# A nanobody against the strand and helix surface of an anti-sigma factor antagonist

The binder covered a surface of a Finegoldia anti-sigma factor antagonist formed by its N-terminal strands, a neighbouring acidic helix and nearby loops.

Target sequence: MQLNYDIVTKDEIIVRVQGDLDINTCDEFRDDLLEEYNKNPKDIRIEATDLSFIDSTGLGALIKVYNEIKDNNHKIYIDNIKKHVNKVFTITEMDKIFVIKEI

Starting nanobody (VHH): EVQLVESGGGLVQPGGSLRLSCAASGFNVYYREMSWVRQAPGKGLEWVSYISPRKGTTNYADSVKGRFTISRDNSKNTLYLQMNSLRAEDTASYYCARPDFSTGELDVWGQGTLVTVSS

All structures and binding effects described here were computed, so however plausible, they remain predictions. Residues are numbered sequentially along each chain rather than by an antibody scheme. Each candidate was made from, and compared with, the best design so far, called the reference. All changes were in the binder.

## The aromatic contacts and CDR3

The first candidate was p.Tyr31Glu/p.Phe101Leu. In CDR1, Tyr31 had rested against target Tyr5, Asp6, Ile7, Asp32 and Glu36, hydrogen bonding to Glu36. In CDR3, Phe101 had covered target Tyr5, Asp6, Arg16 and Gln18. Predicted binding was greatly reduced, and the binder could not be placed reliably. Both rings were gone and a carboxylate would have faced an acidic patch, either of which could explain the loss.

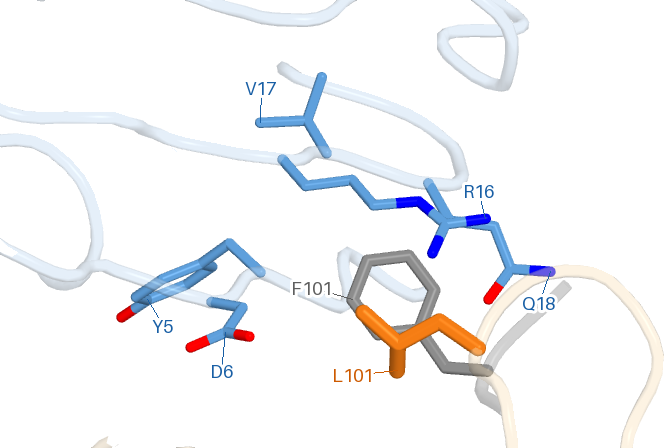
The p.Phe101Leu change overlaid on the reference pose near target Tyr5, Asp6, Arg16 and Gln18, with the old side chain gray, the new one orange and target residues blue. These views use one predicted model apiece and draw its polar contacts as dashes; the description keeps to bonds found in a majority of the models.

The change p.Asp100Asn neutralized a CDR3 residue that had no lasting contact with the target. This candidate ranked better and became the reference. Asn100 made no lasting contact either, and the backbone of binder Phe101 lost a hydrogen bond to target Gln18, so the contacts did not explain the gain. Shedding a negative charge may have suited the acidic surface.

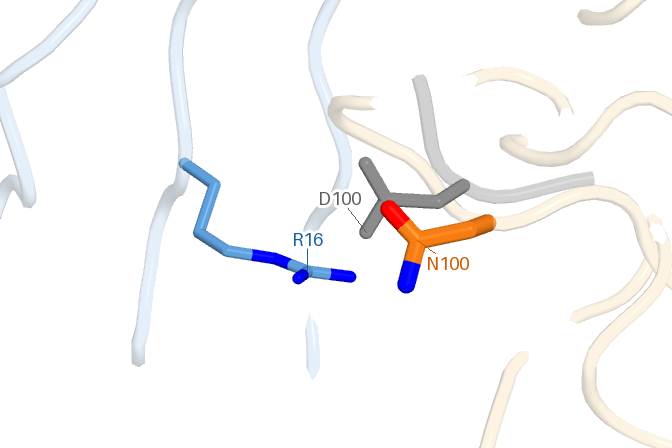
The p.Asp100Asn change, shown with target Arg16.

## The CDR2 contact and the acidic helix

In p.Gly26Gln/p.Arg54Ile, the CDR1 glycine had only grazed target Val8 and Lys10. Arg54, in CDR2, had lain against target Tyr5, hydrogen bonded to the Leu3 backbone and formed a salt bridge with Glu28. The candidate was a far poorer predicted binder, with no dependable pose. Isoleucine could supply neither polar interaction, although losing the flexible glycine may also have mattered.

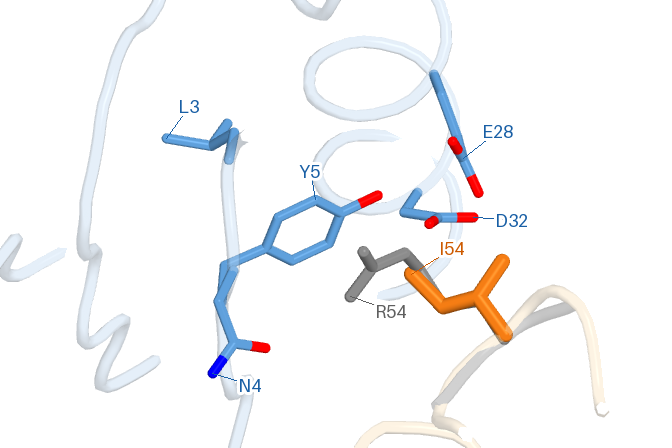
The p.Arg54Ile change overlaid on the reference pose near target Leu3, Tyr5 and Glu28.

The pair p.Arg54Met/p.Ser102Thr replaced the same arginine together with a CDR3 serine that had brushed target Gln18 and Asp50. By the model, it was much less likely to bind, and its placement was uncertain. Methionine kept a long side chain but no charge to pair with target Glu28, a plausible cause that could not be separated here from the threonine.

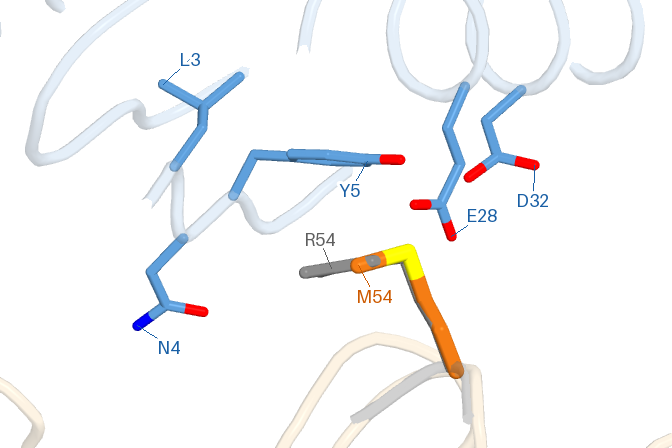
The p.Arg54Met change overlaid on the reference pose near target Leu3, Tyr5 and Glu28.

With p.Asn28His/p.Tyr31His, both changes fell in CDR1. Asn28 had lightly touched target Ile7 and Glu36, while Tyr31 had lain between strand and helix, bonded to Glu36. The candidate ranked far worse and yielded no convincing complex. A smaller, more polar ring at position 31 may have covered target Tyr5 and Ile7 poorly, though His28 could have shared the blame.

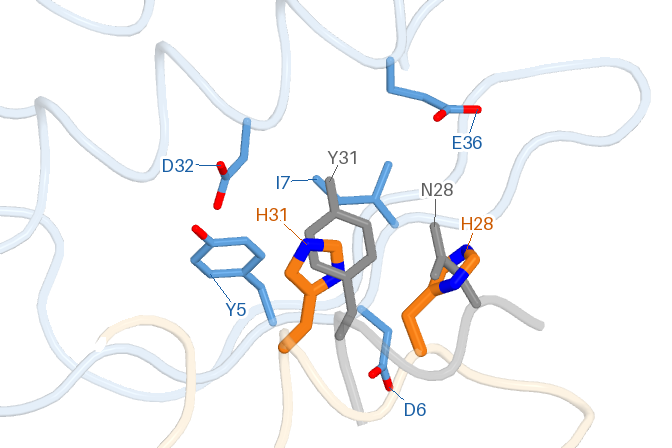
The p.Asn28His/p.Tyr31His changes, shown with target Tyr5, Ile7, Asp32 and Glu36.

The candidate p.Tyr30Lys/p.Tyr31Phe altered a tyrosine that had scarcely reached target Asp32 and removed the hydroxyl from its neighbour, the hydrogen-bond partner of target Glu36. Predicted binding was improved, and both changes entered the reference. Lys30 formed salt bridges with target Asp32 and Glu35, Phe31 kept the ring's packing, and binder Asn28 gained a hydrogen bond to the target Ile7 backbone. Charge pairing along the helix was a reasonable explanation, but neither change was tested alone. The bond to Glu36 appeared dispensable.

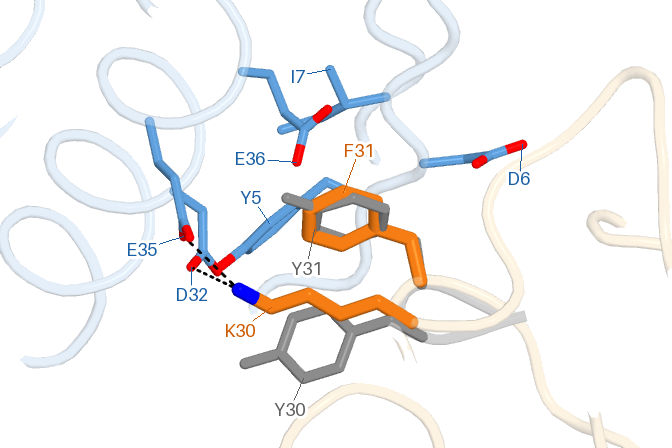
The p.Tyr30Lys/p.Tyr31Phe changes, shown with target Tyr5, Ile7, Asp32, Glu35 and Glu36.

## The surface around target Tyr5

Histidines were introduced at two sites by p.Arg54His/p.Phe101His. Arg54 had packed against and hydrogen bonded to target Tyr5 while pairing with Glu28, and Phe101 had spanned target Asn4, Tyr5, Asp6, Arg16 and Gln18. The changes were predicted to destabilize the complex severely, and no clear pose emerged. Short and largely neutral, histidine probably reproduced neither the arginine's charged reach nor the phenylalanine's nonpolar face.

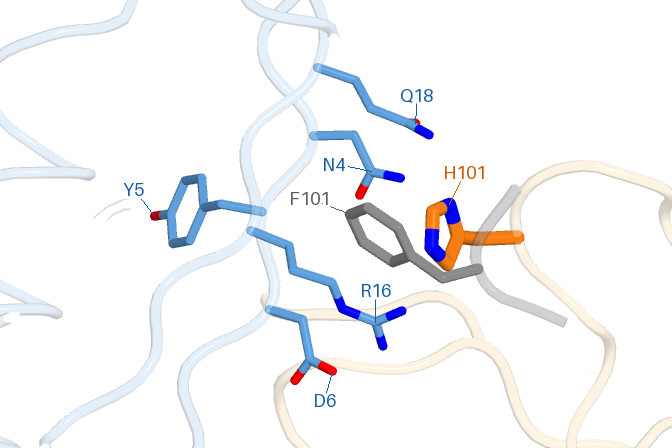
The p.Phe101His change overlaid on the reference pose near target Tyr5, Asp6, Arg16 and Gln18.

In p.Phe27Tyr/p.Arg54Tyr, a CDR1 ring in marginal contact with target Val8 gained a hydroxyl, and the arginine spanning target Tyr5 and Glu28 became aromatic. This was a much poorer predicted binder, without a reliable placement. Any stacking against Tyr5 apparently failed to compensate for the salt bridge, although the effect of Tyr27 was unknown.

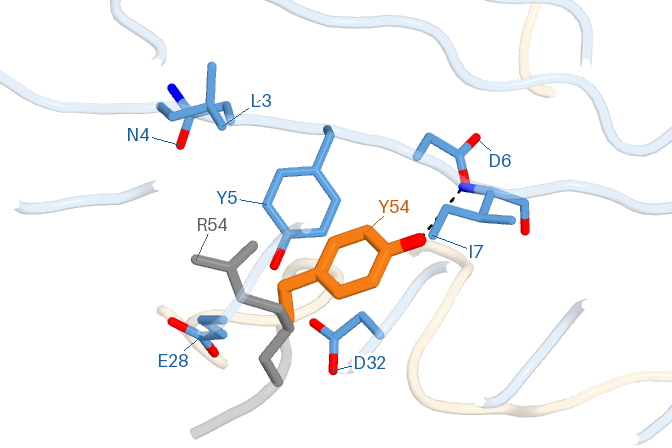
The p.Arg54Tyr change, shown with target Leu3, Tyr5, Glu28 and Asp32.

The pair p.Phe31Trp/p.Phe101Tyr enlarged both phenylalanines, one lying between target Ile7 and the helix, the other across the strands from Asn4 to Gln18. Predicted binding fell sharply, and the pose was unresolved. One or both sites may have lacked room for the added bulk or a partner for the added polar group.

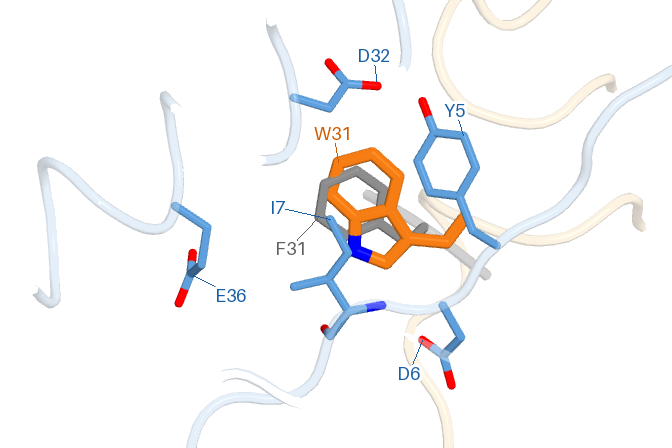
The p.Phe31Trp change, shown with target Tyr5, Ile7, Asp32 and Glu36.

The single change p.Phe101Leu removed the ring covering target Asn4, Tyr5, Asp6, Arg16 and Gln18. It ranked far worse, again without a trustworthy pose. Since leucine is also hydrophobic, the site seemed to need the broad, flat face of a phenyl ring. This loss could by itself have accounted for the first candidate's result.

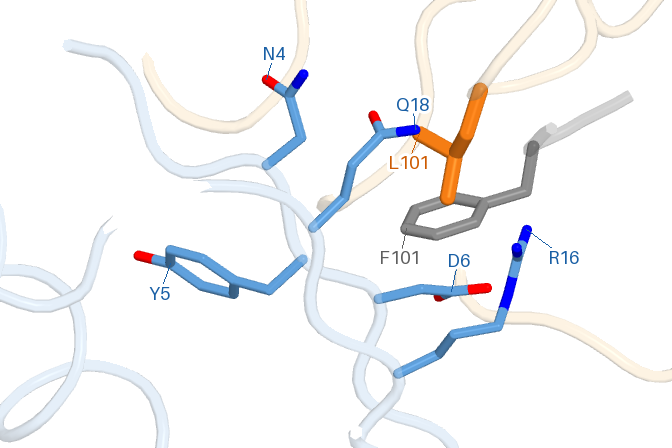
The p.Phe101Leu change, shown with target Asn4, Tyr5, Asp6, Arg16 and Gln18.

## The strand face and the Asp50 loop

The change p.Ser102Arg lengthened a residue that had just reached target Gln18. Predicted binding was essentially unchanged, and the serine stayed in the reference. Arg102 lay against target Asp50 and formed a salt bridge with it. At an exposed edge, such a pair may only repay the cost of ordering and desolvating a long side chain.

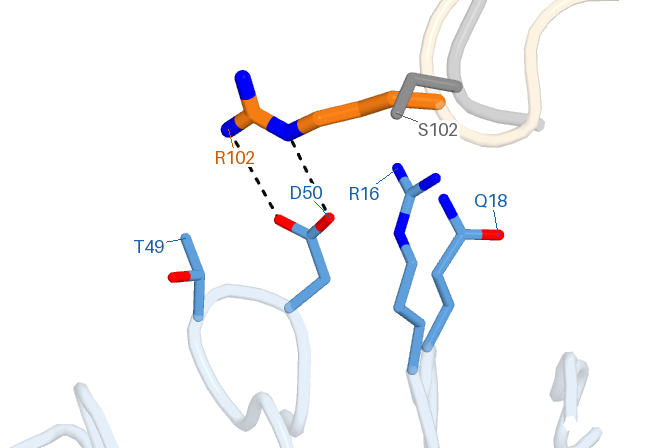
The p.Ser102Arg change, shown with target Arg16, Gln18 and Asp50.

In p.Asn28Ser/p.Arg32Asn, Asn28 had hydrogen bonded to the target Ile7 backbone. Binder Arg32, also in CDR1, had packed against target Asp6 in a salt bridge, close to the like charge of target Arg16. The model found this candidate far less likely to bind and could not settle its position. Shortening both side chains probably weakened the hold on the first strand.

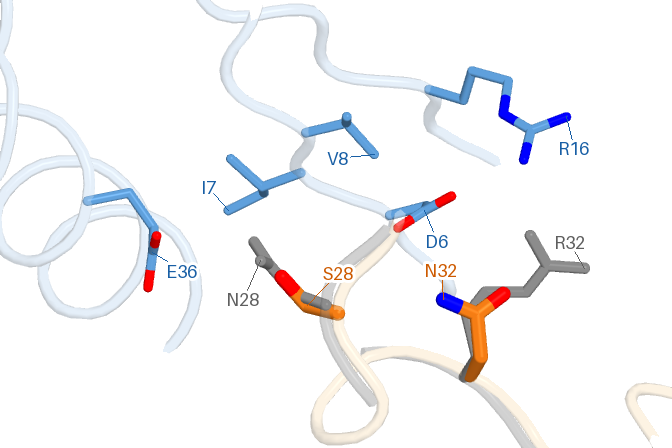
The p.Asn28Ser/p.Arg32Asn changes overlaid on the reference pose near target Asp6, Ile7 and Arg16.

On its own, p.Arg32Asn replaced the salt-bridge partner of target Asp6 while leaving binder Asn28 intact. Predicted binding was greatly reduced, although a pose remained. Asn32 and the backbone of binder Asn28 hydrogen bonded to Asp6, while binder Lys30 lost its salt bridge to target Asp32. Neutral bonds were apparently a poor substitute for the charged pair, even with the repulsion from target Arg16 removed.

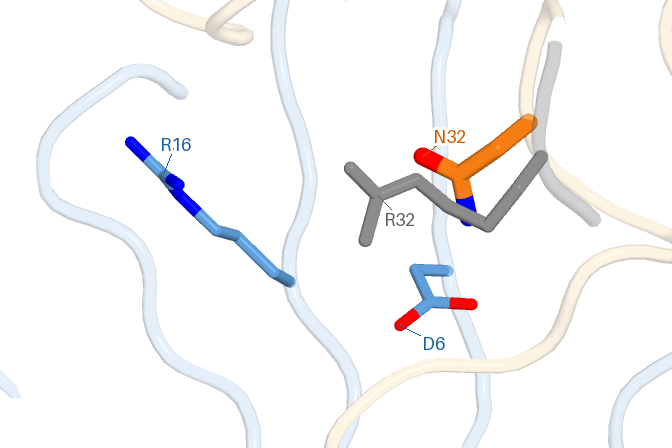
The p.Arg32Asn change, shown with target Asp6 and Arg16.

The candidate p.Phe31Tyr/p.Phe101Tyr added a hydroxyl to the ring facing the target helix and to the ring over target Arg16 and Gln18. It ranked much worse and gave no credible pose. Tyr31 had been accommodated in earlier references, so suspicion fell on Tyr101, though that change was not isolated.

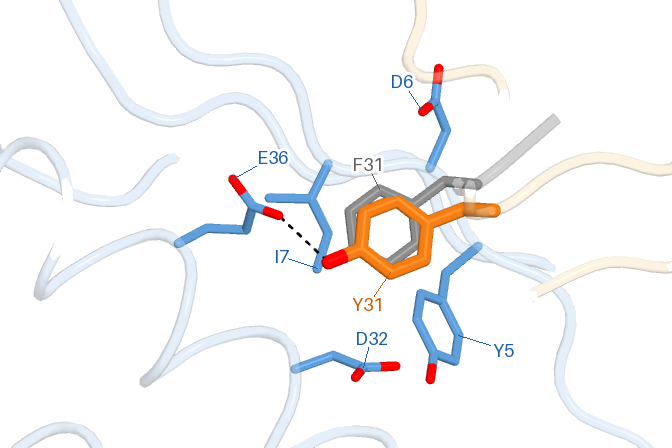
The p.Phe31Tyr change, shown with target Tyr5, Ile7, Asp32 and Glu36.

With p.Arg54Asn/p.Lys55Asp, CDR2 gave up the arginine contacting target Tyr5 and Glu28 and a lysine with no persistent contact. The pair was predicted to destabilize the complex strongly, leaving the pose undefined. Besides losing the salt bridge, the loop had turned acidic and may have been repelled by the helix.

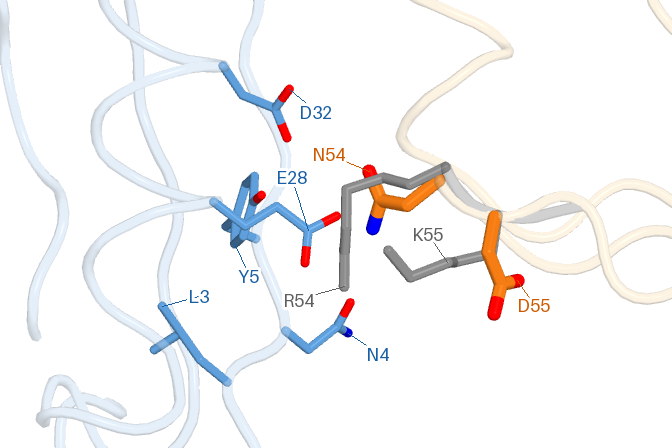
The p.Arg54Asn/p.Lys55Asp changes overlaid on the reference pose near target Tyr5, Glu28 and Asp32.

The pair p.Pro99Gly/p.Ser102Arg replaced a CDR3 proline with no regular target contact and the serine grazing target Gln18. This was a better predicted binder, and it became the reference. Arg102 paired with target Asp50 despite lying near Arg16, while Gly99 made no regular contact. Because the arginine alone had made little difference, the glycine probably contributed, perhaps by letting the loop settle more favorably.

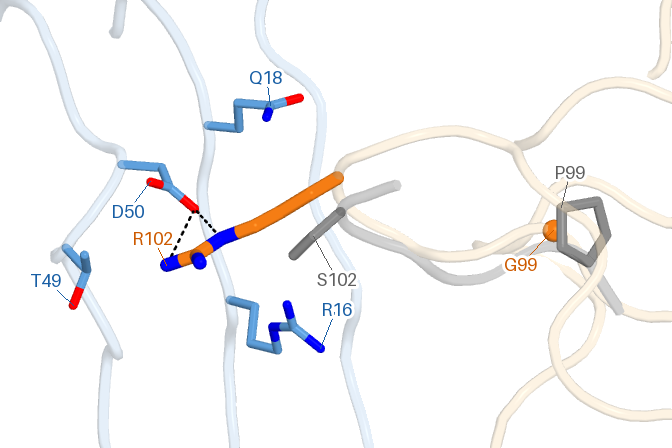
The p.Pro99Gly/p.Ser102Arg changes, shown with target Arg16, Gln18 and Asp50.

## The charge pairs across the interface

The change p.Arg32Glu reversed the charge of the binder residue paired with target Asp6 and close to target Arg16. Predicted binding was drastically reduced, with no firm placement. Repulsion from Asp6 presumably outweighed any attraction to Arg16, in keeping with the need for positive charge suggested by asparagine.

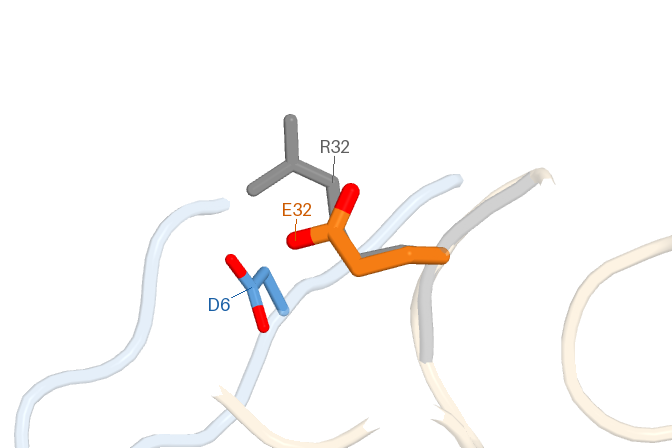
The p.Arg32Glu change overlaid on the reference pose near target Asp6.

In p.Phe31Asn/p.Arg102Glu, the ring between the target's first strand and helix became a small amide, and the partner of target Asp50 became acidic. The candidate was far less likely to bind, by the model, and its pose was unreliable. Lost packing and repulsion from Asp50 were both possible causes.

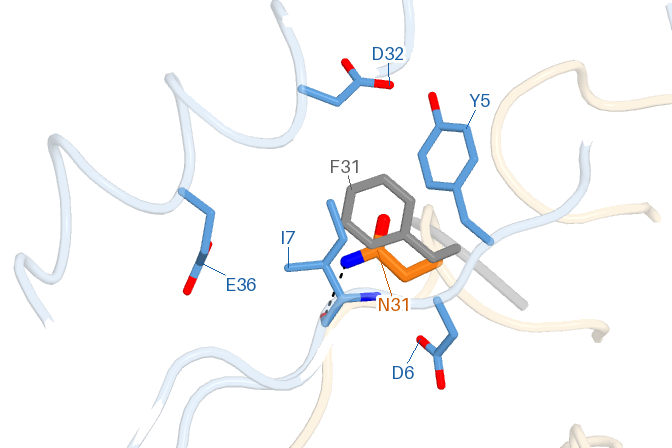
The p.Phe31Asn change, shown with target Tyr5, Ile7, Asp32 and Glu36.

Made alone, p.Arg54Met replaced the side chain that contacted target Leu3, Tyr5 and Glu28. It ranked far worse, and no well-supported complex was obtained. Length and hydrophobic packing thus seemed insufficient without the charged, hydrogen-bonding tip, a reading consistent with every replacement tried there.

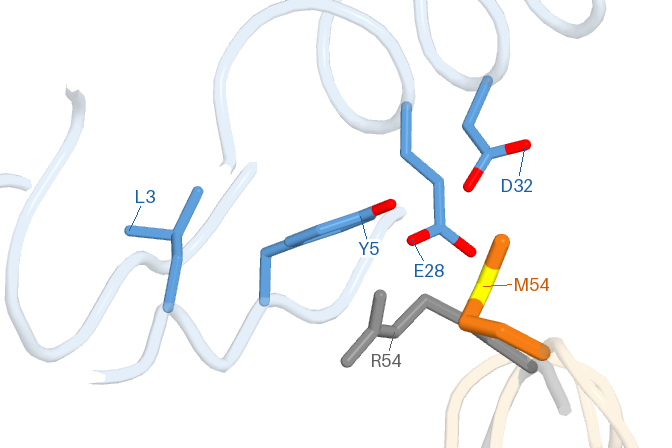
The p.Arg54Met change, shown with target Leu3, Tyr5 and Glu28.

## The interface as a whole

The best design carried p.Tyr30Lys/p.Tyr31Phe/p.Pro99Gly/p.Asp100Asn/p.Ser102Arg. It was a far better predicted binder than the starting nanobody, although its interface was modelled with only moderate confidence.

Final sequence: EVQLVESGGGLVQPGGSLRLSCAASGFNVKFREMSWVRQAPGKGLEWVSYISPRKGTTNYADSVKGRFTISRDNSKNTLYLQMNSLRAEDTASYYCARGNFRTGELDVWGQGTLVTVSS

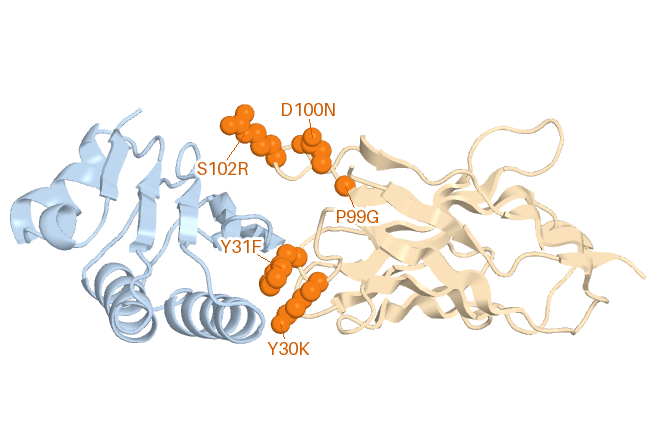
The whole final complex, with the target pale blue, the binder pale orange and the side chains that differ from the start as orange spheres.

The predictions favored two phenyl rings flanked by positive charges. The clearest requirements, each supported by a single change, were binder Phe101 across the target strands, Arg32 against target Asp6, and Arg54 reaching past target Tyr5 to Glu28. Binder position 31 accommodated phenylalanine or tyrosine between strand and helix, with Asn28 bonding to the target Ile7 backbone nearby.

Lys30 facing target Asp32 and Glu35 was favored together with Phe31, and Arg102 facing target Asp50 together with Gly99. Neutral asparagine was preferred to aspartate at binder position 100. The predictions argued against neutralizing binder Arg32 or Arg54, placing acidic side chains opposite the target's carboxylates, or replacing Phe101 with leucine. Less directly, they disfavored a more polar ring at position 101, and a smaller or bulkier side chain at position 31.